# Varying a minibinder against a bacterial immunoglobulin-like domain

The target was a bacterial spore germination immunoglobulin-like domain-containing protein from Anaerolineae.

Target sequence: MEFFLPEEQDPHLKRLPPEEVRILSLGAEPYPDGRRLRVSLEITPFETRPHLEVTLRDPQGEEVSTVSLVEPMAWKLEFTMHLRGAKTAGEYTLLARLYYPPPLDPDRPQPINLDVPDTDRREVTIPLTPQP

Starting binder sequence: GIDIEKLSPAQQRALIRRYLRRYMSKKKFRKRVRQIFEEGAAADPAETYEIVEPENADAEEVPPESVQYTFILSSEVELAALRFMQEFHRENQ

Here is the predicted structure of the unmutated complex.
């Protein structure tokens, strides 16, 4: 519900166009159960809803989990990522990508190359000891 | 057509975003997408979504900007959704 109604209205808040939207903070805290990660993400207040992808990779660089935030309505977000099958203790990386995909025509016979340039990206590392 | 099962997870998510932007204005599409994600969330509490419709959303199609949505998806639900979206697109060309 929080991202449905932006209840933190600031009458001096300025919303910015797509080219000026940035990731202002990215953080993560493991849950005590060793199976979940609480992710906190803040982006520039926006005029146009962006797309975000948040990917967690293990110390070997293998993707553990990915969350897609499709056109979020809020710019302060908190969500849970699951470590699903991860076993290795060590430094995990959490990468947030923010972008605005072009309007696409799904009538094309094959998908277009999906290397849309990121408007911003931010990476943090977090030590984890996953519990399978 | 495209063999979505051979796409990478990133390609699957990108294609999902394309179909959402094109079709979330349509009532029948939203209803089925909601059902797919509700089934996914029942099976896995890490799956979440939000779809907000305008007041009096009985129309078959509404302005695209009046529909608000956010999805937090895992790969299992993404493939199920993409299969439906591809079929819907084919039927609505």
């Amino acid at each position: 519900m929080e991202f449905f109604l932006p209840e933190e209205q600031d009458p001096h808040l300025k919303r910015l166009p797509p080219e000026e939207v940035r990731i202002l903070s990215l953080g993560a805290e493991p849950y005590p159960d060793g199976r979940r990660l609480r992710v906190s993400l803040e982006i520039t207040p926006f005029e146009t809803r962006p797309h975000l992808e948040v990917t967690l990779r293990d110390p070997q660089g293998e993707e553990v989990s990915t969350v897609s935030l499709v056109e979020p309505m809020a710019w302060k977000l908190e969500f849970t990522m699951h470590l699903r099958g991860a076993k290795t203790a060590g430094e995990y990386t959490l990468l947030a990508r923010l972008y605005y995909p072009p309007p696409l025509d799904p009538d094309r016979p094959q998908p277009i190359n999906l290397d849309v340039p990121d408007t911003d990206r931010r990476e943090v590392t977090i030590p984890l000891t996953p519990q399978p | 057509g495209i063999d979505i099962e051979k796409l990478s997870p990133a390609q699957q998510r990108a294609l999902i975003r394309r179909y959402l932007r094109r079709y979330m204005s349509k009532k029948k599409f939203r209803k089925r997408v909601r059902q797919i994600f509700e089934e996914g969330a029942a099976a896995d509490p890490a799956e979440t979504y939000e779809i907000v419709e305008p007041e009096n959303a009985d129309a078959e199609e509404v302005p695209p900007e009046s529909v608000q949505y956010t999805f937090i998806l895992s790969s299992e639900v993404e493939l199920a959704a993409l299969r439906f979206m591809q079929e819907f697109h084919r039927e609505n060309q």

All structures and binding outcomes here were predicted by computer rather than measured.

## Design 1: R21S/S74T

Judged against the starting design, R21S/S74T conferred greatly improved predicted binding and became the running best. The starting binder could not be placed reliably on the target. In the variant, binder Ser21 in helix 1 hydrogen-bonded to target Glu71, while binder Thr74, in a loop, only grazed target Arg84. A small hydroxyl group may have fitted where a long arginine could not, but neither mutation was tested alone.

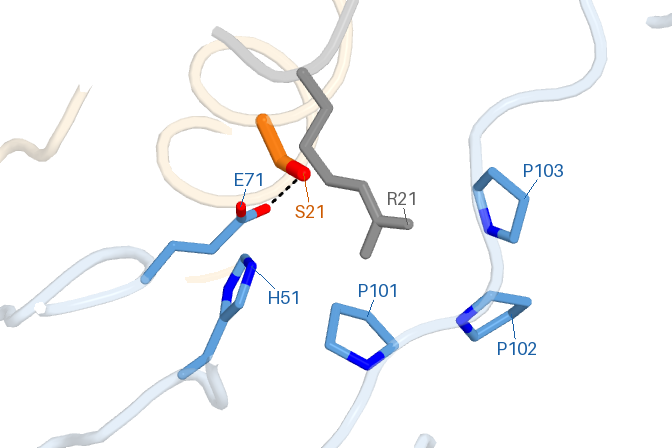
R21S, with the old side chain in gray, the new one in orange, and target His51, Glu71, Pro101, Pro102 and Pro103 in blue. The close-ups each come from a single predicted structure, whose polar contacts are dashed; only those that persist from model to model count as bonds in the text.

## Design 2: E65L

The E65L variant was dropped, with far worse predicted binding. This binder loop position stayed peripheral, brushing target Arg49 and Met73 as glutamate and Val70 and Glu71 as leucine. Elsewhere, binder Arg17, Met24 and Val52 lost their packing on target Glu53, Glu71 and Met73, respectively. Binder Gln11 reached target Ile112, and binder His89 reached target Leu104 and Pro106. Replacing a charge with a hydrophobic group apparently shifted the interface unfavorably.

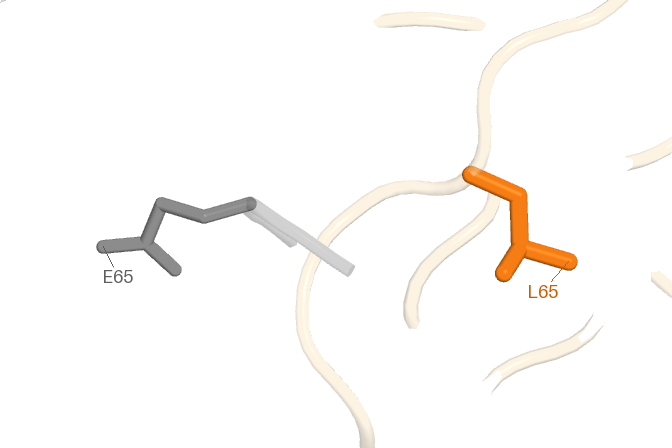
E65L, with the old binder laid onto the new pose and no target residue close enough to draw.

## Design 3: Y19W

For Y19W, predicted binding was greatly weakened relative to the running best. Binder Tyr19 in helix 1 had rested against target Leu104, and with tryptophan no reliable complex emerged. The larger ring may not have fitted there, and tyrosine stayed.

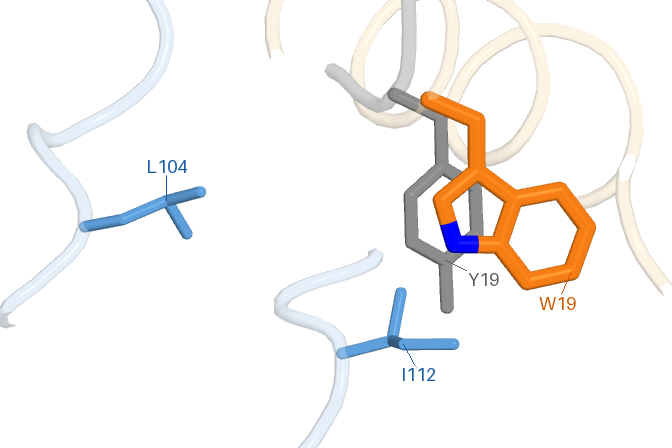
Y19W beside target Leu104 and Ile112.

## Design 4: A46Y

Judged against the running best, A46Y conferred essentially no change in predicted binding. Alanine and tyrosine in this binder loop both lay against target His82 and Arg84, so the ring found no new partner. Binder Arg18 gained a hydrogen bond to the backbone of target Asn113 without evident benefit, and the mutation was not kept.

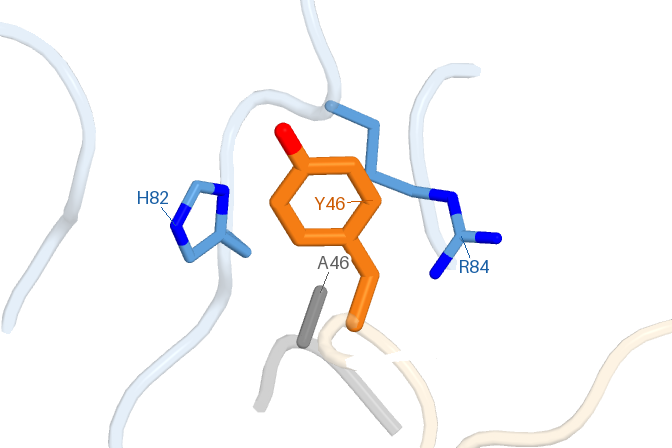
A46Y with target His82 and Arg84.

## Design 5: R18M

The R18M variant was discarded, as it was predicted to bind far worse. Binder Arg18 in helix 1 had packed against target Pro101 and Leu104 and hydrogen-bonded to Gln110 and the Pro102 backbone. Methionine left the binder without a dependable placement. It offers a long, flexible chain but no hydrogen-bond donors, which this proline-rich target loop probably needed.

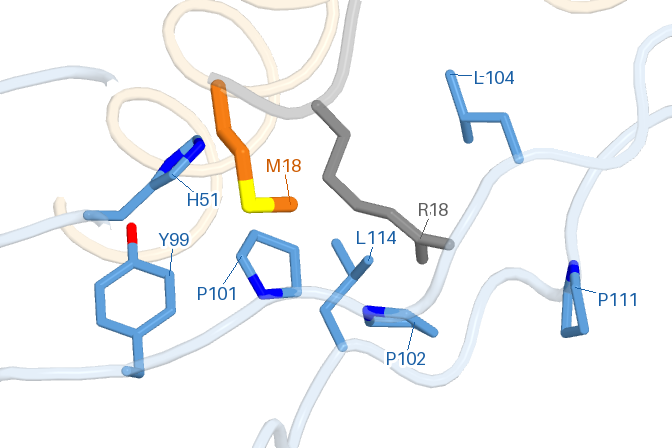
R18M with target His51, Tyr99, Pro101, Pro102, Leu104, Pro111 and Leu114.

## Design 6: R18M/A46L

For R18M/A46L, computed binding fell far below the running best, and the pair was rejected. Binder Arg18 had held the target's proline-rich loop, and binder Ala46 had touched target His82 and Arg84. The variant's placement was uncertain, so leucine evidently could not compensate for the missing arginine.

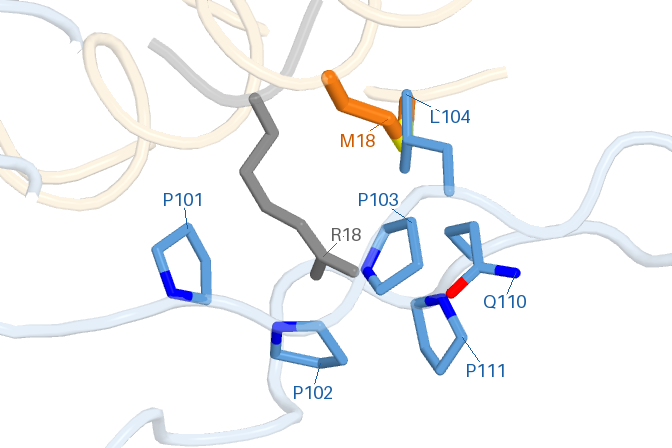
R18M, with the variant laid onto the earlier design's pose, near target Pro101, Pro102, Pro103, Leu104, Gln110 and Pro111.

## Design 7: R17H/R18M

Compared with the running best, R17H/R18M conferred sharply diminished predicted binding and was set aside. Binder Arg17 in helix 1 had formed a salt bridge with target Glu53, hydrogen-bonded to Ser68 and Tyr99, and leaned on Val70. No trustworthy complex remained. Because R18M alone had done the same, the result said little about histidine.

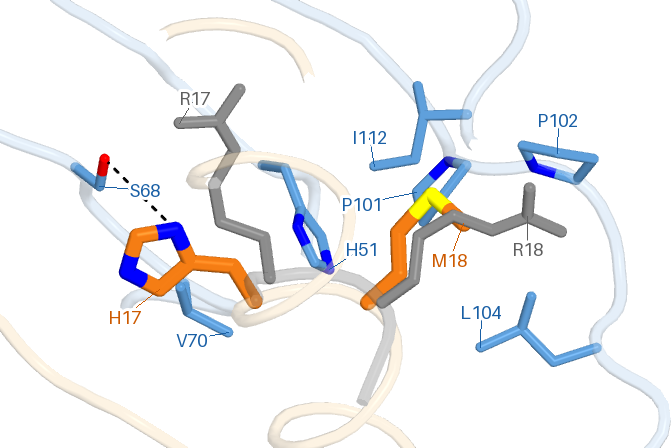
R17H/R18M with target His51, Ser68, Val70, Pro101, Pro102, Leu104 and Ile112.

## Design 8: T70W

The T70W variant brought no real gain or loss in predicted binding. In binder strand 2, Thr70 had contacted target Leu69, and tryptophan reached Met1 as well. Binder Ile2 also met target Gln110, and binder Arg18 hydrogen-bonded to the backbone of target Asn113. The site seemed to have room for bulk without rewarding it, and threonine remained.

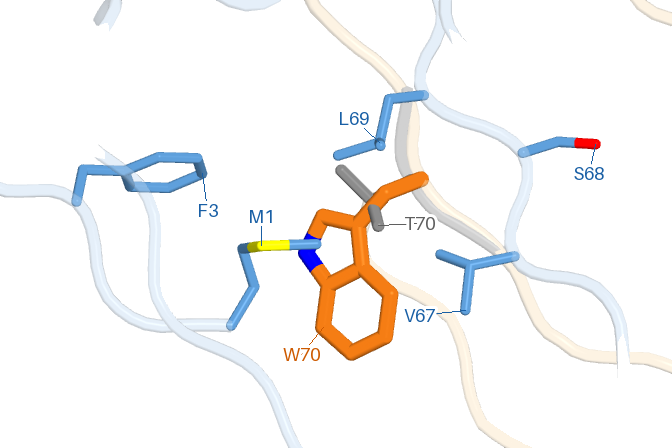
T70W with target Met1, Phe3, Val67, Ser68 and Leu69.

## Design 9: R17H

For R17H, predicted binding improved, and the variant became the running best. Binder Arg17 had paired with target Glu53 but also sat near the positive charge of target Arg97. Histidine preserved the hydrogen bonds to target Ser68 and Tyr99, added one to His51, and nestled against these residues and Val70. Binder Arg13 took over the salt bridge with target Glu53, and binder Leu15 met target Pro111.

A compact, mostly neutral ring plausibly suited this polar patch while easing charge repulsion. The result also pointed to R18M as the source of the loss in design 7.

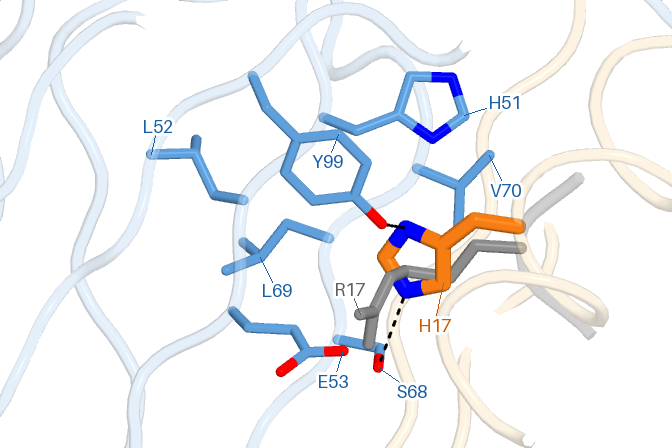
R17H with target His51, Leu52, Glu53, Ser68, Leu69, Val70 and Tyr99.

## Design 10: P64W

Judged against the running best, P64W conferred much poorer predicted binding and was dropped. This binder loop position kept its backbone hydrogen bond to target Arg49. Binder Leu15 lost target Pro111, while binder Ile2, Arg18 and Arg22 gained packing on target Ile112, Pro102 and Pro106, respectively. These contacts did not explain so large a loss, though proline's rigidity may have shaped the loop.

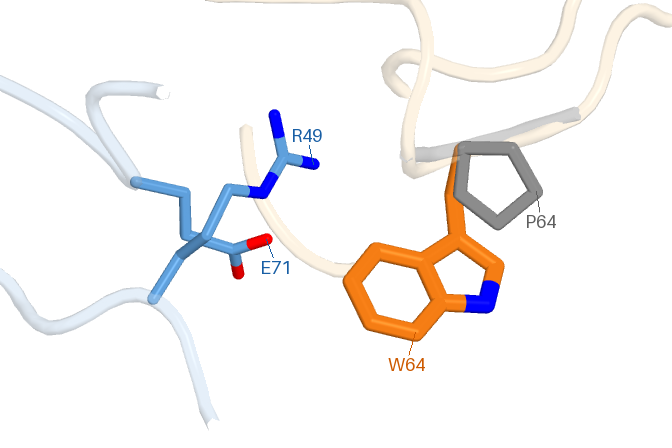
P64W beside target Arg49 and Glu71.

## Design 11: V67M

The V67M variant was rejected, with much weaker computed binding. Valine and methionine in this binder loop made the same backbone hydrogen bond to target Arg49, so the contacts offered no explanation. Branched valine possibly helped keep the chain extended just ahead of strand 2.

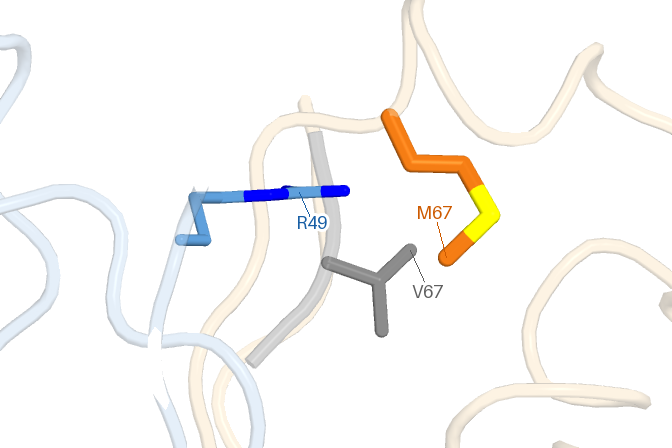
V67M near target Arg49, with the old binder laid onto the new pose.

## Design 12: R18L/Q68L

For R18L/Q68L, predicted binding was greatly weakened, and the running best stood. Binder Arg18 had hydrogen-bonded to the backbone of target Pro102 and Pro103, whereas leucine found no consistent partner. Binder Gln68 in strand 2 had lain against target Pro72 and Met73 and hydrogen-bonded to the latter's backbone. The variant docked differently, with binder Leu68 pairing backbone to backbone with target Thr66. Both mutations removed hydrogen-bonding side chains, and their effects could not be separated.

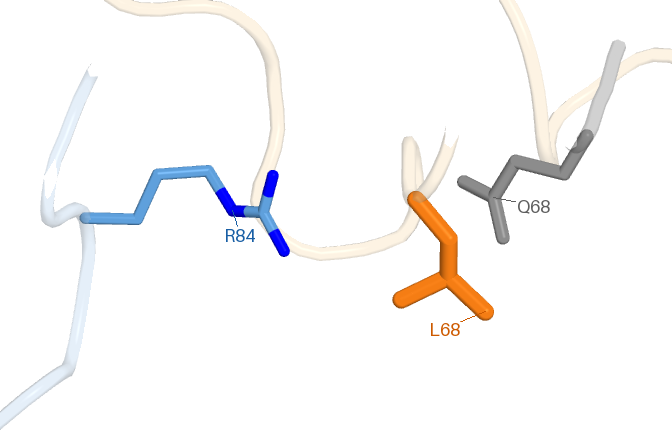
Q68L near target Arg84, with the old binder laid onto the new pose.

## Design 13: E50Y

Against the running best, E50Y conferred no appreciable change in predicted binding and was not adopted. Glu50 in binder strand 1 had only skimmed target Phe3, and tyrosine made no lasting contact. The position probably lay too far out to matter much.

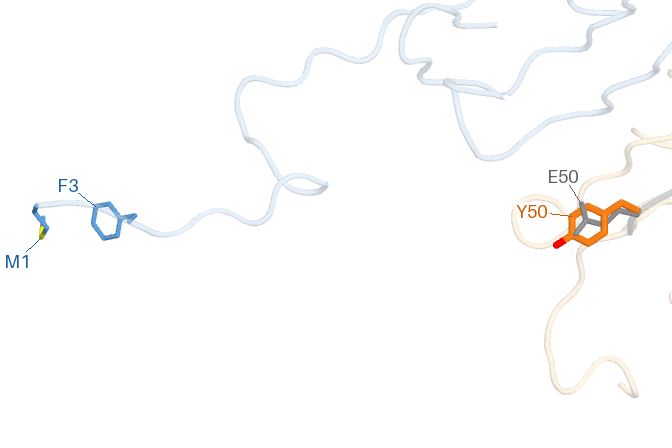
E50Y with target Met1 and Phe3.

## Design 14: I72Q

The I72Q variant was a keeper, predicted to bind better, and became the running best. Ile72 in binder strand 2 had touched only target Val67. Glutamine retained that contact, reached target Met81, and hydrogen-bonded to the backbone of Thr80 and His82. Its amide can both donate and accept hydrogen bonds, which likely let it satisfy backbone groups on this target strand as isoleucine could not.

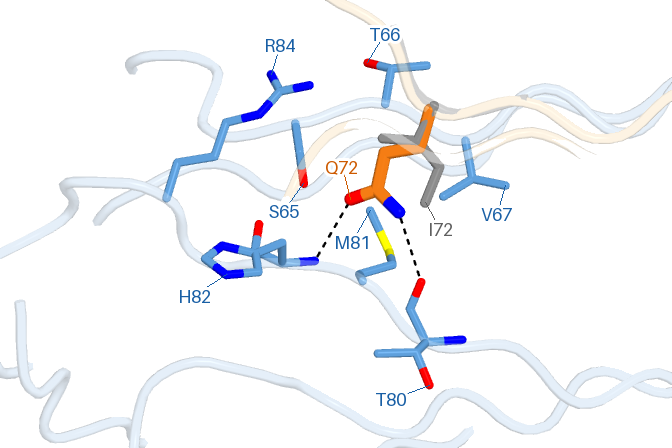
I72Q with target Ser65, Thr66, Val67, Thr80, Met81, His82 and Arg84.

## Design 15: L73P

For L73P, modelled binding fell far below the running best, so leucine stayed. Binder loop residue Leu73 had grazed target Thr66 and Arg84, and proline grazed only Arg84. Binder Gln72 and His17 lost their packing on target Met81 and Glu53, respectively. New contacts from binder Ile2 to target Gln110 and from the binder's Ala46 backbone to target Arg84 did not compensate. Proline's restricted backbone may have disturbed the neighboring glutamine.

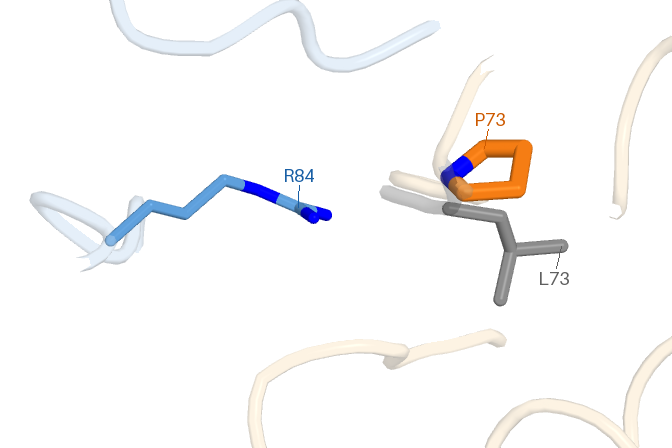
L73P beside target Arg84.

## Design 16: A46I

Judged against the running best, A46I left predicted binding about the same and was not kept. Binder Ala46 had contacted target His82, and isoleucine added Arg84. As with tyrosine, extra bulk in this loop seemed to contribute little.

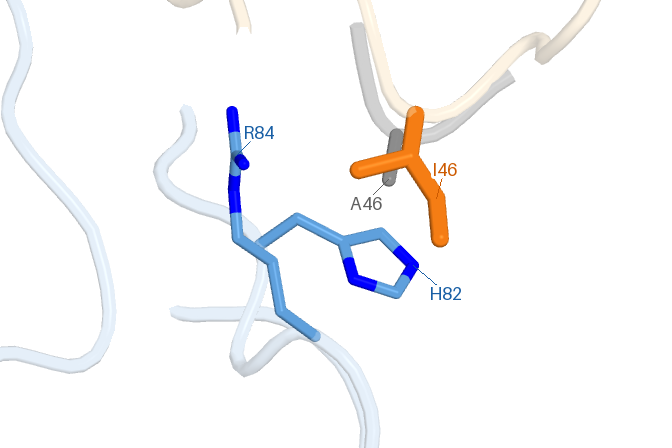
A46I with target His82 and Arg84.

## Design 17: E47D

The E47D variant showed neither gain nor loss in predicted binding, and glutamate remained. Either acid in this binder loop formed a salt bridge with target Arg84, suggesting that length mattered little. That arginine also gained a salt bridge from binder Asp44 and packing from binder Ala46, to no apparent advantage.

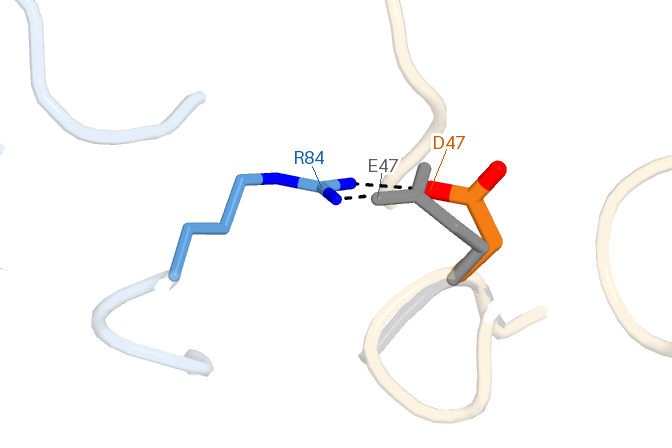
E47D beside target Arg84.

## Design 18: T70Y

For T70Y, predicted binding was essentially unchanged, and the running best stood. Binder Thr70 by then touched target Met1 and Leu69. Tyrosine added target Val67 and Phe79 and a hydrogen bond to the Thr80 backbone, while binder His17 lost its packing on target Glu53. As with tryptophan, a broader footprint did not improve the prediction.

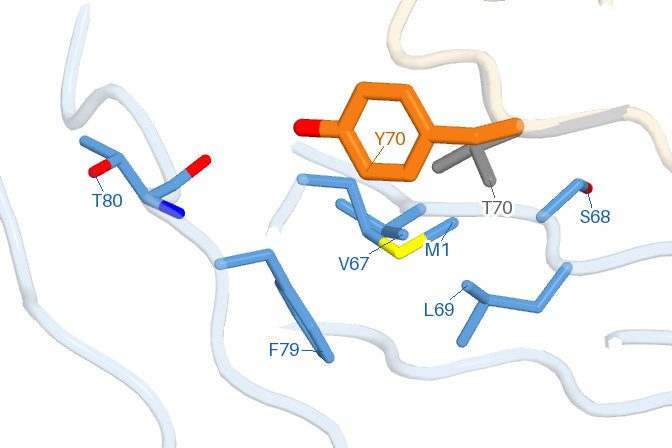
T70Y with target Met1, Val67, Ser68, Leu69, Phe79 and Thr80.

## Design 19: E65D/Y69F

Compared with the running best, E65D/Y69F conferred no real change in predicted binding and was not carried forward. Binder Asp65 brushed target Arg49 and Met73 as glutamate had. In binder strand 2, Phe69 preserved tyrosine's packing and backbone pairing with target Val70, so the hydroxyl appeared dispensable. Binder Gln72 gained a hydrogen bond to target Ser65, while binder Arg18 lost one to the backbone of target Asn113.

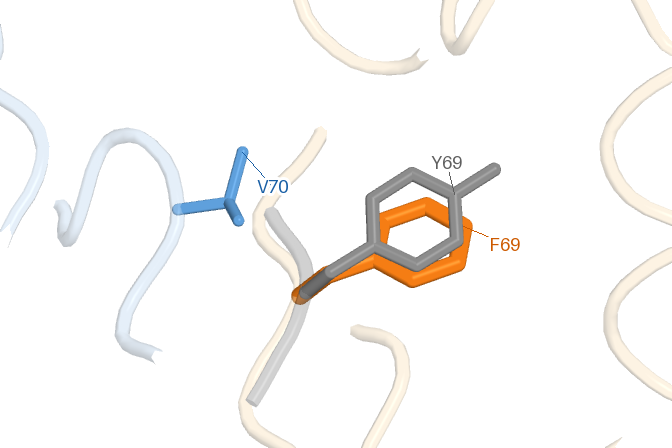
Y69F beside target Val70.

## What the predictions favored

The best overall was design 14, which carried R17H/R21S/I72Q/S74T. Its interface was modelled with confidence, and its predicted binding was far better than that of the start.

Final binder sequence: GIDIEKLSPAQQRALIHRYLSRYMSKKKFRKRVRQIFEEGAAADPAETYEIVEPENADAEEVPPESVQYTFQLTSEVELAALRFMQEFHRENQ

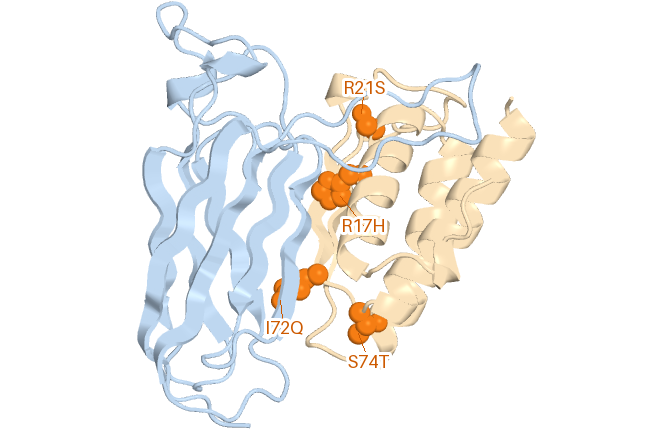
The final complex, with the target in pale blue, the binder in pale orange, and side chains that differ from the start as orange spheres.

Along binder helix 1, the predictions favored histidine at 17 to hydrogen-bond with target His51, Ser68 and Tyr99, arginine at 18 to engage the backbone of the proline-rich loop, and tyrosine at 19 against target Leu104. Serine at 21 bonded to target Glu71, although its benefit was seen only together with S74T. Binder Arg13 supplied a positive charge for target Glu53 and Glu63, while binder Leu7 and Leu15 covered target Leu114.

Along binder strand 2, the favored arrangement paired aromatic residues 69 and 71, backbone to backbone, with target Val70 and Ser68. Glutamines flanked them, with binder Gln68 bonding to the target backbone at Met73, and binder Gln72 at Thr80 and His82. Either acid served at binder position 47, opposite target Arg84.

The predictions argued against hydrophobic replacements for binder Arg18 or Glu65, tryptophan at 19 or 64, methionine at 67 and proline at 73. Several of these were loop positions whose side chains hardly met the target, so sparse contact did not make a position safe to change. Larger side chains at 46, 50 and 70 brought no advantage. The predicted gains traceable to single mutations came from polar side chains matched to the target's hydrogen-bonding groups.